# Tuning a minibinder against cyclic pyranopterin monophosphate synthase

The binder covers a patch of cyclic pyranopterin monophosphate synthase where an exposed β-strand, mixing charged and hydrophobic side chains, runs beside a helix with a greasy face.

Target sequence: MYSHLDAQNRPAMVDVGDKPVTRRTAHAVATVALPAELGELLQDGEIATKKGPIFQTAILAGVMAAKRTSELVPLCHAIALEDCRLEIVPHADRGEIAVHCRVRAEAKTGVEMEALTGASVAALAVYDMAKAVSHGIVIKEIRLLEKTGGKSDFRAA

Starting binder, 63 residues: VSVDINMTEEGLYNKEEHEKALKLLKNVGYKPEFKEVIELLEEVIRTRDIEVFKKLKEAWYKI

Predicted structure:
């Protein structure tokens, strides 16, 4: 008789998919320093260039990257995001923009990598769109600000 | 500026967010993979039909 079978014949090892599906959220931010000549081009929440609008292009790039995180981060499973919000907030007093990525899903794993990926790739798209104007762009920091719905929640100080 | 395509039933009724998403996709969504999503989003905005929204959700998930 096989030792992995019990009286109810319910295999304990069959529960690969028994993790609960819960509502998972995450929020990440990329902080990008913009040289003054780029900051001076900001109008109505956007910087327009010959190549097109910088912030709108970066937002779409970030959303698509977040959706495709499992293609970029080998140990991440694909997650169907219910909500992915990219927002770019200028901070003229610091010569910076904050690229926020907020995601939500019903999933068995957290979505912090999707949020980080979205913010990261949006920041790269800002760099790519703006480099014809200035090479002085610096992606200063990419960090997780919050995650919920897993074993434990996280919020940055 | 933000983009949100909310894939819940609540998202179906958020016309303003759908209009923002459509405007963004029409402006910068050049690649052919966005064509079906744009068309379905236009139809969802026009009709508010749950069956069209389900098709939009599926098309969005694929890309």
């Amino acid at each position: 008789m096989y030792s992995h079978l019990d009286a109810q014949n319910r295999p304990a090892m069959v529960d690969v998919g028994d993790k609960p599906v819960t509502r998972r959220t995450a929020h990440a931010v990329a902080t990008v320093a913009l040289p003054a000549e780029l900051g001076e081009l900001l109008q109505d929440g956007e910087i327009a260039t010959k190549k097109g609008p910088i912030f709108q292009t970066a937002i779409l790039a970030g959303v698509m990257a977040a959706k495709r995180t499992s293609e970029l981060v080998p140990l991440c499973h694909a997650i169907a995001l219910e909500d992915c919000r990219l927002e770019i907030v200028p901070h003229a007093d610091r010569g910076e923009i904050a690229v926020h990525c907020r995601v939500r899903a019903e999933a068995k794993t957290g979505v912090e990598m999707e949020a980080l990926t979205g913010a990261s790739v949006a920041a790269l798209a800002v760099y790519d769109m703006a480099k014809a104007v200035s090479h002085g762009i610096v992606i200063k920091e990419i960090r997780l600000l919050e995650k919920t719905g897993g074993k434990s929640d996280f919020r940055a100080a | 500026v933000s983009v949100d395509i909310n894939m819940t039933e609540e998202g179906l009724y958020n016309k303003e967010e759908h209009e923002k998403a459509l405007k963004l996709l029409k402006n910068v969504g050049y690649k052919p993979e966005f064509k079906e999503v744009i068309e379905l989003l236009e139809e969802v905005i026009r009709t508010r039909d749950i069956e069209v929204f389900k098709k939009l959700k599926e098309a969005w998930y694929k890309i």

Nothing here has been made or assayed, so every structure and outcome is a prediction. Substitutions are always in the binder, and the starting design is the first lead.

## Round 1

When you put Val1→Lys + Thr8→Glu + Trp60→Tyr into the binder, predicted affinity falls sharply. No reliable pose emerges. Val1 and Thr8 only graze the target, but Trp60, in helix 4, lies against target Val63 and Lys67. Tyrosine's smaller ring may cover that spot less well.

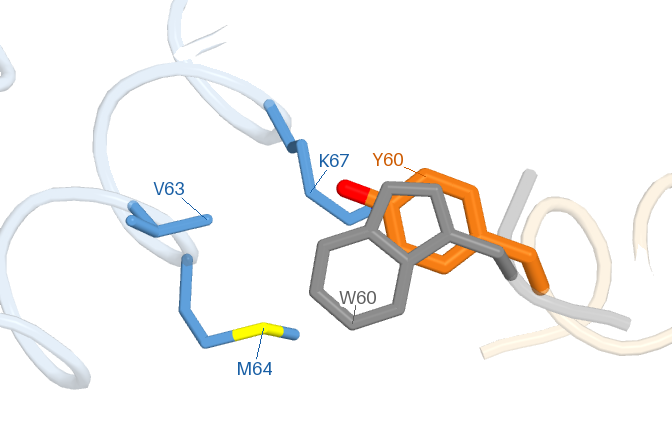
Trp60→Tyr overlaid on the earlier pose by target Val63, Met64 and Lys67, with the old side chain gray, the new orange and the target blue. Dashes in these pictures mark polar contacts in a single prediction; the discussion ignores those that don't recur across predictions.

## Round 2

Here Asp4→Ser + Met7→Ile is examined. Predicted binding is enhanced, and this becomes the current lead. On the binder's strand, position 4 trades its salt bridge with target Arg85 for a hydrogen bond to target Asp83, a neighbor that plausibly prefers a hydroxyl to another acid. In the following loop, Ile7 rests on target Glu82 and pairs backbones with it, where methionine made only glancing contact.

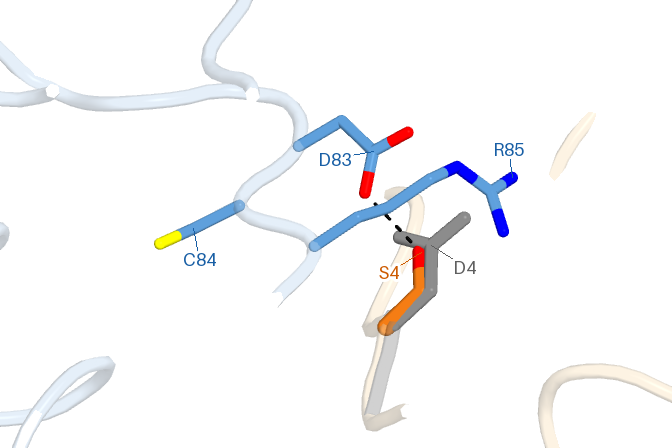
Asp4→Ser with target Asp83, Cys84 and Arg85.

## Round 3

Modelled binding strength for Ile5→Gly + Glu17→Pro + Leu24→Met seems far lower than for the current lead. The complex cannot be placed with confidence. In helix 2, Glu17 pairs with target Arg85 and Leu24 meets target Gln56 and Leu60. Proline removes that charge and may disrupt the helix, while glycine could loosen the strand.

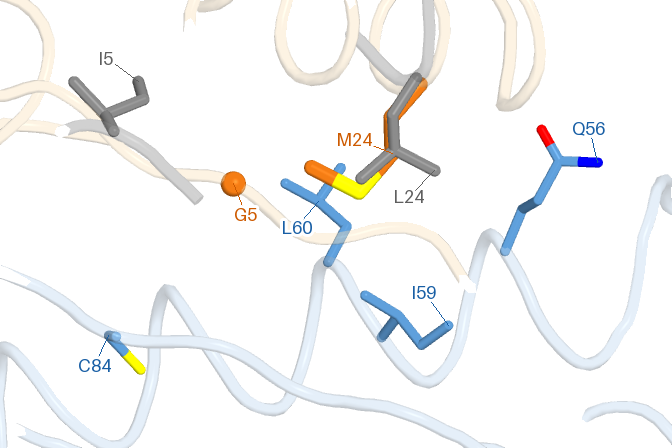
Leu24→Met and Ile5→Gly with target Gln56, Ile59, Leu60 and Cys84.

## Round 4

Next is Leu24→His + Val28→Leu + Tyr61→Phe, predicted to bind far more loosely than the current lead. No dependable pose results. Val28, in helix 2, nestles among target Pro53, Gln56, Thr57 and Leu60, where leucine may be too long. Histidine brings polarity to the same greasy face, and helix 4's Tyr61, beside target Ala80, loses its hydroxyl.

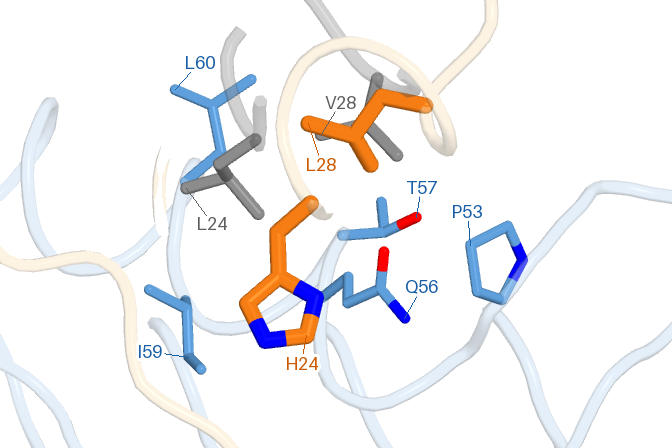
Val28→Leu and Leu24→His with target Pro53, Gln56, Thr57, Ile59 and Leu60.

## Round 5

Computed binding for Ser4→Glu + Asn6→Gly + Phe34→Met places it far below the current lead. Glu4 restores a salt bridge with target Arg85, and a few polar contacts appear elsewhere. But binder Val3 and Ile7 lose their backbone bonds to target Leu86 and Glu82, and Met34, in helix 3, keeps target Met64 while losing Leu60. Strand pairing and hydrophobic cover seem to outweigh the added bridge.

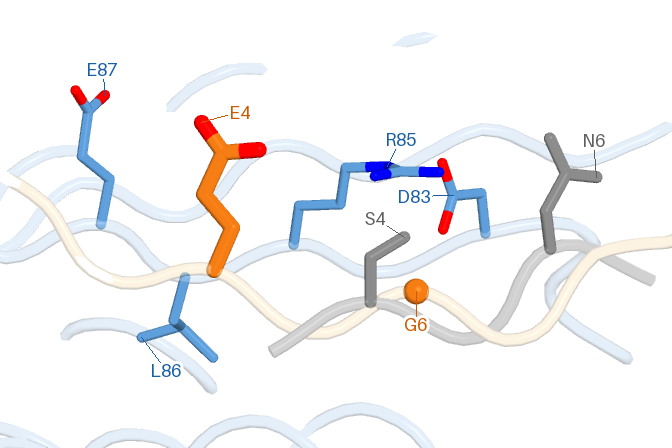
Ser4→Glu and Asn6→Gly by target Asp83, Arg85, Leu86 and Glu87, with the old binder overlaid on the new pose.

## Round 6

The binder is changed by Val3→Leu + Ile63→Met. What follows for predicted binding is impairment. On the strand, Leu3 reaches past target Ile59 to Leu60 and Val63, yet binder Leu24, Val28 and Phe34 each lose a hydrophobic contact, and the terminal Met63 no longer rests on target Met64. The longer leucine may be propping the helices away.

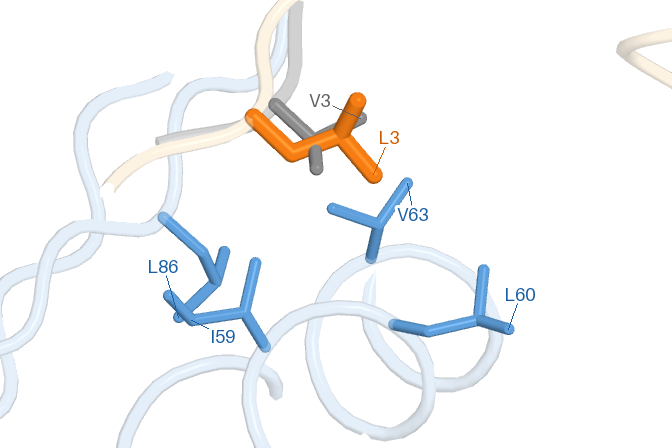
Val3→Leu with target Ile59, Leu60, Val63 and Leu86.

## Round 7

With Val1→Gln + Ile45→Val + Ile50→Glu in the binder, predicted affinity rises, and all three carry forward. Gln1 keeps valine's contact with target Ile59 and adds a backbone bond to target Ile88, extending the strand pairing. Binder Glu10 also gains a salt bridge with target Arg104. Positions 45 and 50, in helices 3 and 4, make no lasting target contact, so any contribution from them is probably indirect.

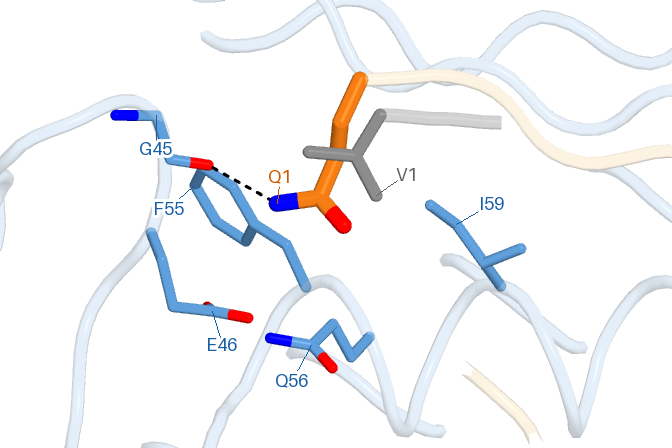
Val1→Gln with target Gly45, Glu46, Phe55, Gln56 and Ile59.

## Round 8

This round examines Ile7→Arg + Phe34→Ser + Trp60→Glu. Predicted binding is greatly diminished. The pose becomes uncertain. In the current lead, Phe34 covers target Leu60 and Met64, Trp60 covers target Val63, Met64 and Lys67, and Ile7 sits on target Glu82. Replacing both aromatics with polar groups probably leaves the target helix poorly buried.

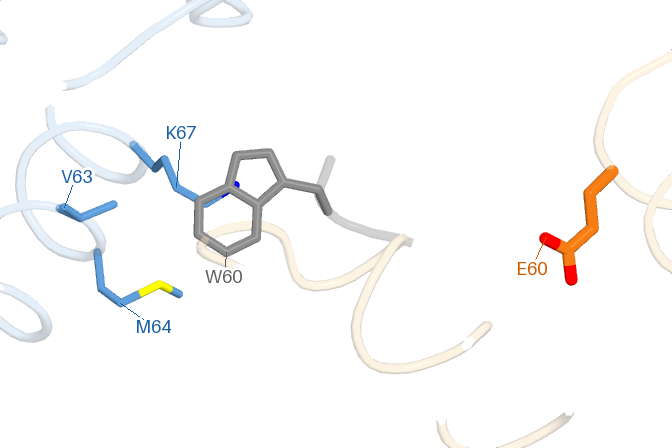
Trp60→Glu overlaid on the earlier pose by target Val63, Met64 and Lys67.

## Round 9

The Val3→Ala + Ile5→Gln + Phe34→Tyr variant seems much weaker than the current lead in the model. It finds no settled position. Val3 normally touches target Ile59 and pairs with target Leu86. Although Ile5 only brushes the target, both residues are β-branched and favor strands, so replacing them may weaken the pairing edge.

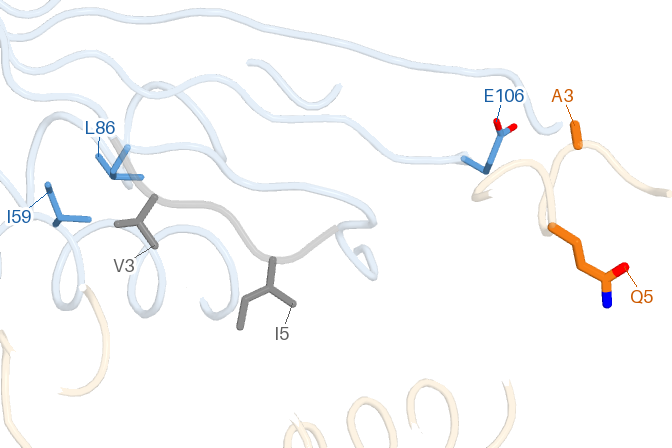
Val3→Ala and Ile5→Gln overlaid on the earlier pose by target Ile59, Leu86 and Glu106.

## Round 10

Now Asn6→Ser + Val28→Asp + Phe34→Tyr, expected to be far looser than the current lead. Asp28 retains target Leu60 but loses Pro53 and Gln56, and burying a carboxylate here is probably costly. Ser6 all but lets go of target Asp83. Tyr34 keeps phenylalanine's partners, though the neighboring Glu33 loses its salt bridge with target Arg68.

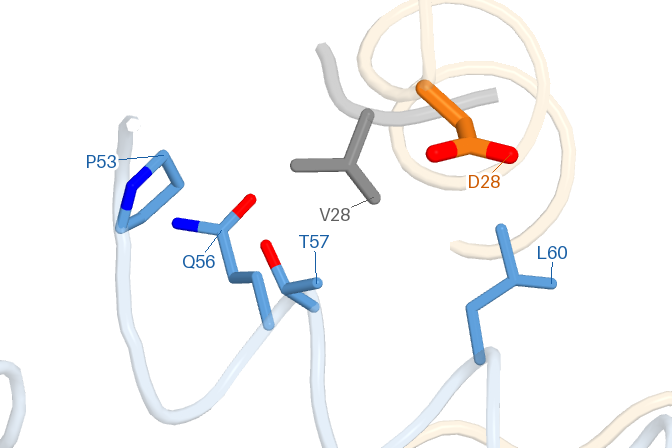
Val28→Asp with target Pro53, Gln56, Thr57 and Leu60.

## Round 11

The prediction for Ile5→Thr + Asn6→His + Phe34→Leu puts it far below the current lead. No trustworthy complex forms. Threonine preserves branching at position 5 but is smaller and more polar, histidine adds bulk against target Asp83, and leucine removes the ring over target Leu60 and Met64. Any of these could be responsible.

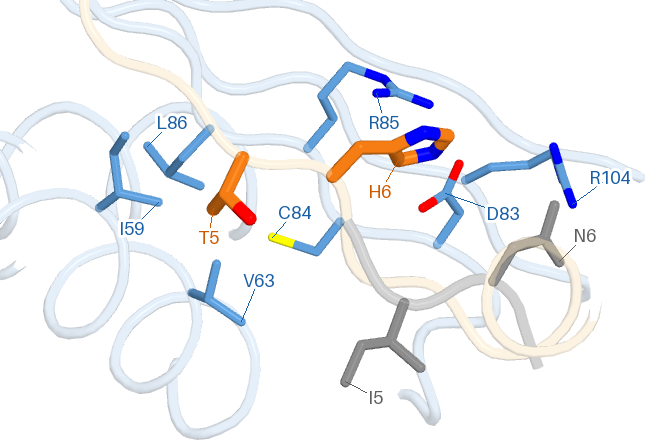
Ile5→Thr and Asn6→His overlaid on the earlier pose by target Ile59, Val63, Asp83 and Cys84.

## Round 12

The binder takes Gln1→Lys + Tyr61→Trp + Ile63→Gln. A large loss of predicted binding follows. Lys1 gives up the contact with target Ile59 and the backbone bond to target Ile88, suggesting a frayed strand end. Trp61 moves from target Ala80 to Lys67 and Leu81, while Gln63 keeps isoleucine's contacts. Binder Glu33 again parts from target Arg68.

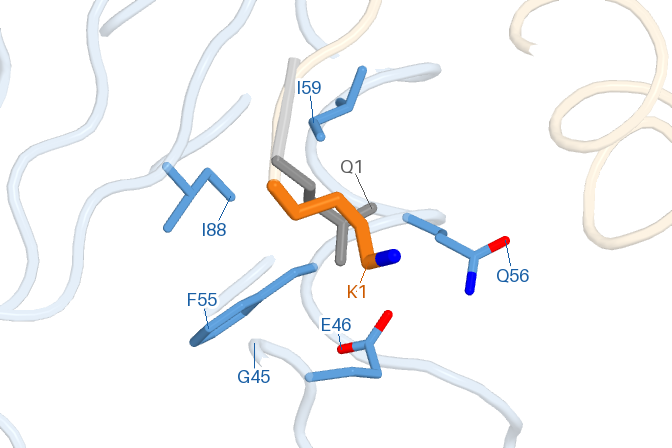
Gln1→Lys with target Gly45, Glu46, Ile59 and Ile88.

## Round 13

Put in Glu17→Gln + Glu33→Asp + Trp60→Asp and predicted affinity drops steeply. The pose is unreliable. Gln17 cannot form the salt bridge with target Arg85, and the shorter Asp33 may not reach target Arg68. Asp60 is poorly suited to covering target Val63 and Met64, as tryptophan does.

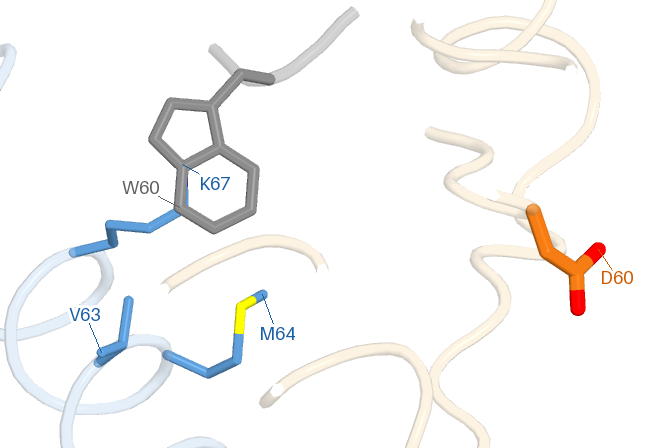
Trp60→Asp overlaid on the earlier pose by target Val63, Met64 and Lys67.

## Round 14

Here the substitutions are Ile7→Leu + Leu25→Asn + Tyr61→Phe. Modelled binding is strongly diminished. No clear binding mode remains. Leu25, in helix 2, rests on target Leu60, a poor partner for asparagine's amide. The changes beside target Glu82 and Ala80 look milder, but their effects cannot be separated out.

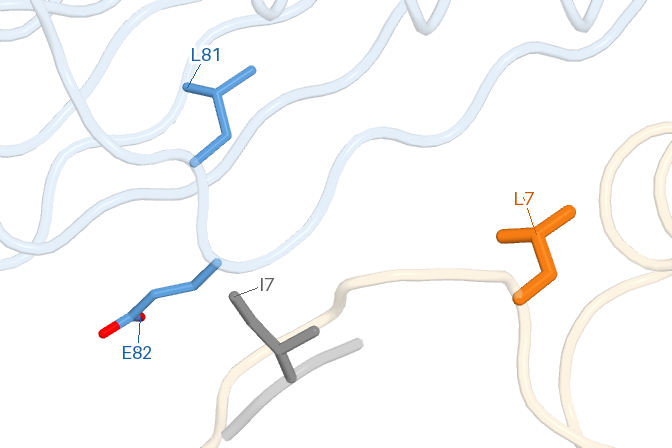
Ile7→Leu overlaid on the earlier pose by target Leu81 and Glu82.

## Round 15

Predicted binding strength for Ile7→Met + Thr8→Ser + Glu17→Asp seems higher than for the current lead, which it replaces. Met7 and Ser8 give up packing against target Glu82, but both now bond to its backbone. Asp17 keeps the bridge to target Arg85 despite lying near target Asp83.

Elsewhere, binder Ile5 gains contact with target Val63 and a backbone bond to target Cys84, and binder Tyr61 hydrogen-bonds to the backbone of target Leu81. Fuller backbone pairing plausibly outweighs a lost hydrogen bond from binder Ser4 to target Arg85. Methionine's return suggests that round 2's gain need not have depended on isoleucine.

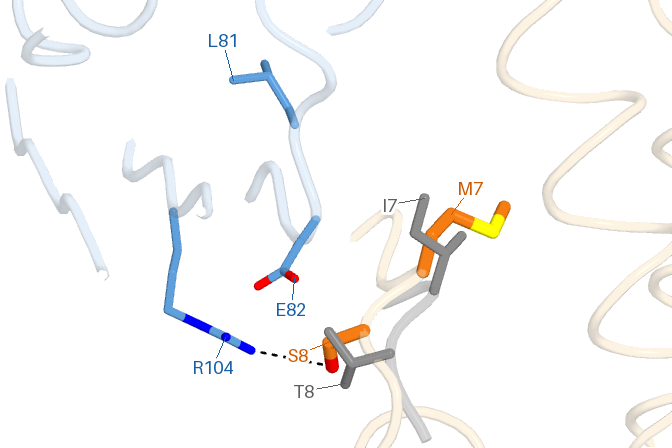
Thr8→Ser and Ile7→Met with target Leu81, Glu82 and Arg104.

## Round 16

Consider Asn6→Tyr + Glu33→Trp, predicted to be much looser than the current lead. Its placement is doubtful. Tyrosine replaces the small amide lying against target Asp83, and tryptophan removes helix 3's salt bridge with target Arg68. Large rings may fit badly at these polar sites.

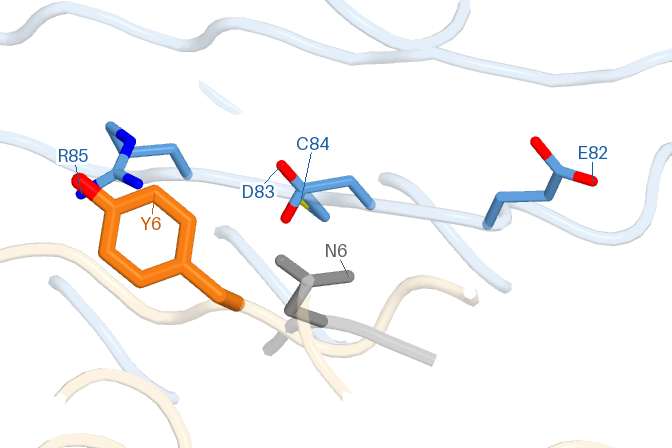
Asn6→Tyr overlaid on the earlier pose by target Glu82, Asp83, Cys84 and Arg85.

## Round 17

Modelling places Asp17→Glu + Leu24→Phe + Phe34→Tyr far below the current lead. Glu17 and Phe24 keep their predecessors' partners, but Tyr34 loses target Met64. Binder Ile5 and Val28 also separate from target Val63 and Pro53, and binder Gln1 loses its hydrogen bond to target Gly45. Since earlier leads carry Glu17, crowding by the bulkier aromatics is the likelier explanation.

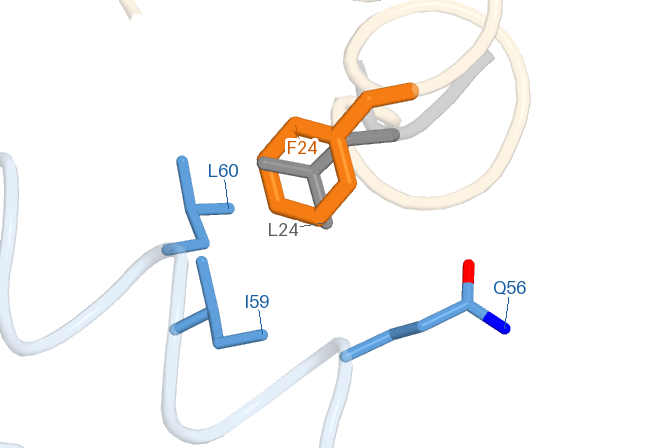
Leu24→Phe with target Gln56, Ile59 and Leu60.

## Round 18

The change is Ser2→Glu + Phe34→Trp + Tyr61→Phe. The predicted result is severe impairment. On the strand, Glu2 turns a hydrogen bond with target Arg85 into a salt bridge, but sits near the like charge of target Glu87. Phe61 cannot hydrogen-bond to target Leu81. Trp34 still meets target Leu60 and Met64, yet the pose shifts, perhaps to accommodate it, and binder Glu33 loses target Arg68.

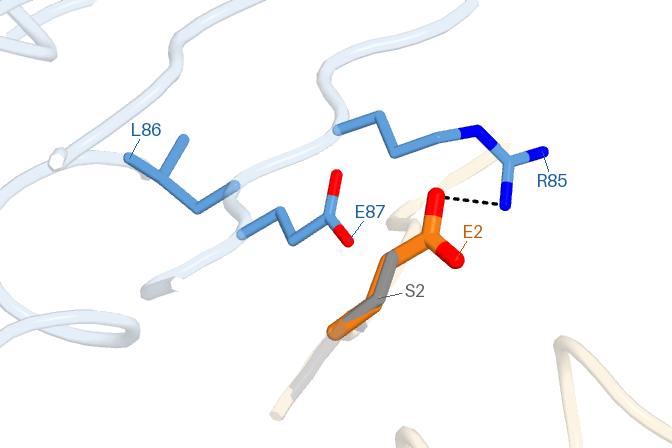
Ser2→Glu with target Arg85, Leu86 and Glu87.

## Round 19

When Asn6→Glu + Leu24→Met + Leu25→Gln goes in, predicted affinity falls a long way. No convincing pose appears. Glu6 would put an acid against target Asp83, and flexible methionine may fit target Gln56, Ile59 and Leu60 less snugly than leucine. Leu25 now only skims target Leu60, so contacts say little about its role.

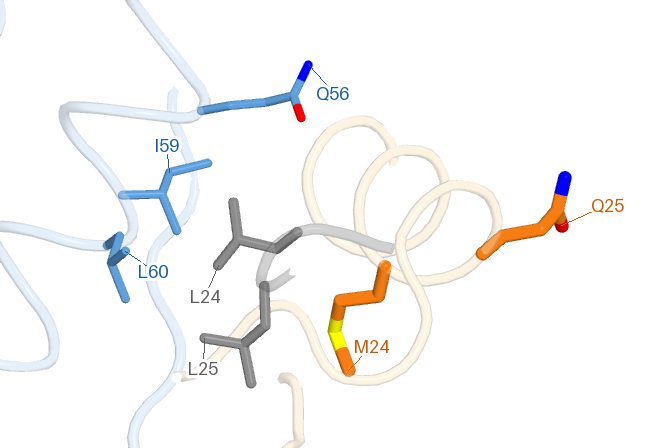
Leu24→Met and Leu25→Gln overlaid on the earlier pose by target Gln56, Ile59 and Leu60.

## The best design

The round 15 design is the best overall, with a confidently modelled interface and predicted binding far better than at the start. It carries Val1→Gln + Asp4→Ser + Thr8→Ser + Glu17→Asp + Ile45→Val + Ile50→Glu, with position 7 back to methionine.

Final sequence: QSVSINMSEEGLYNKEDHEKALKLLKNVGYKPEFKEVIELLEEVVRTRDEEVFKKLKEAWYKI

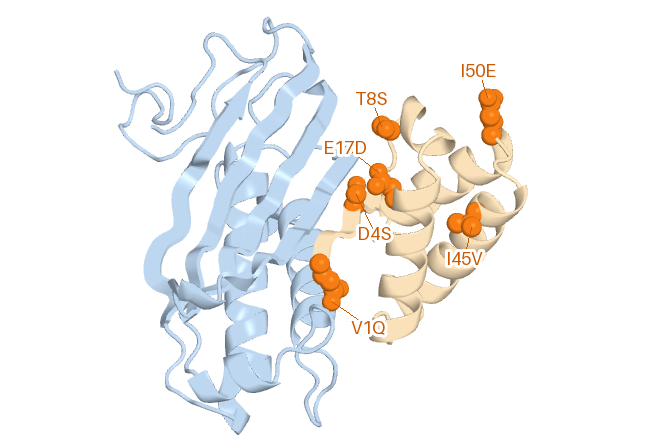
The final complex, with the target pale blue, the binder pale orange and side chains that differ from the start as orange spheres.

## What this target wants

Substitutions always come in groups here, so preferences at single positions are inferences.

The predictions favor a binder strand that pairs along target Glu82 to Ile88, through the backbones of binder positions 1, 3, 5, 7 and 8. Hydrophobic, branched Val3 and Ile5 face the target helix. Small, neutral, polar Ser2, Ser4 and Asn6 suit the alternating charges of target Asp83, Arg85 and Glu87, and Gln1 hydrogen-bonds to target Gly45 and Glu46.

Over the target helix, they favor closely sized hydrophobic residues: binder Leu24 and Val28 around target Leu60, Phe34 across Leu60 and Met64, and Trp60 across Val63, Met64 and Lys67. Binder Ile63 adds cover on Met64, and Tyr61 offers a hydroxyl to target Leu81. At the rim, binder acids at 10, 17 and 33 meet target Arg104, Arg85 and Arg68, respectively.

The predictions discourage acids at binder positions 2, 4 and 6, lysine at 1, glycine in the strand, polar residues on the hydrophobic face, and resizing the side chains at 3, 24, 28, 34 or 60.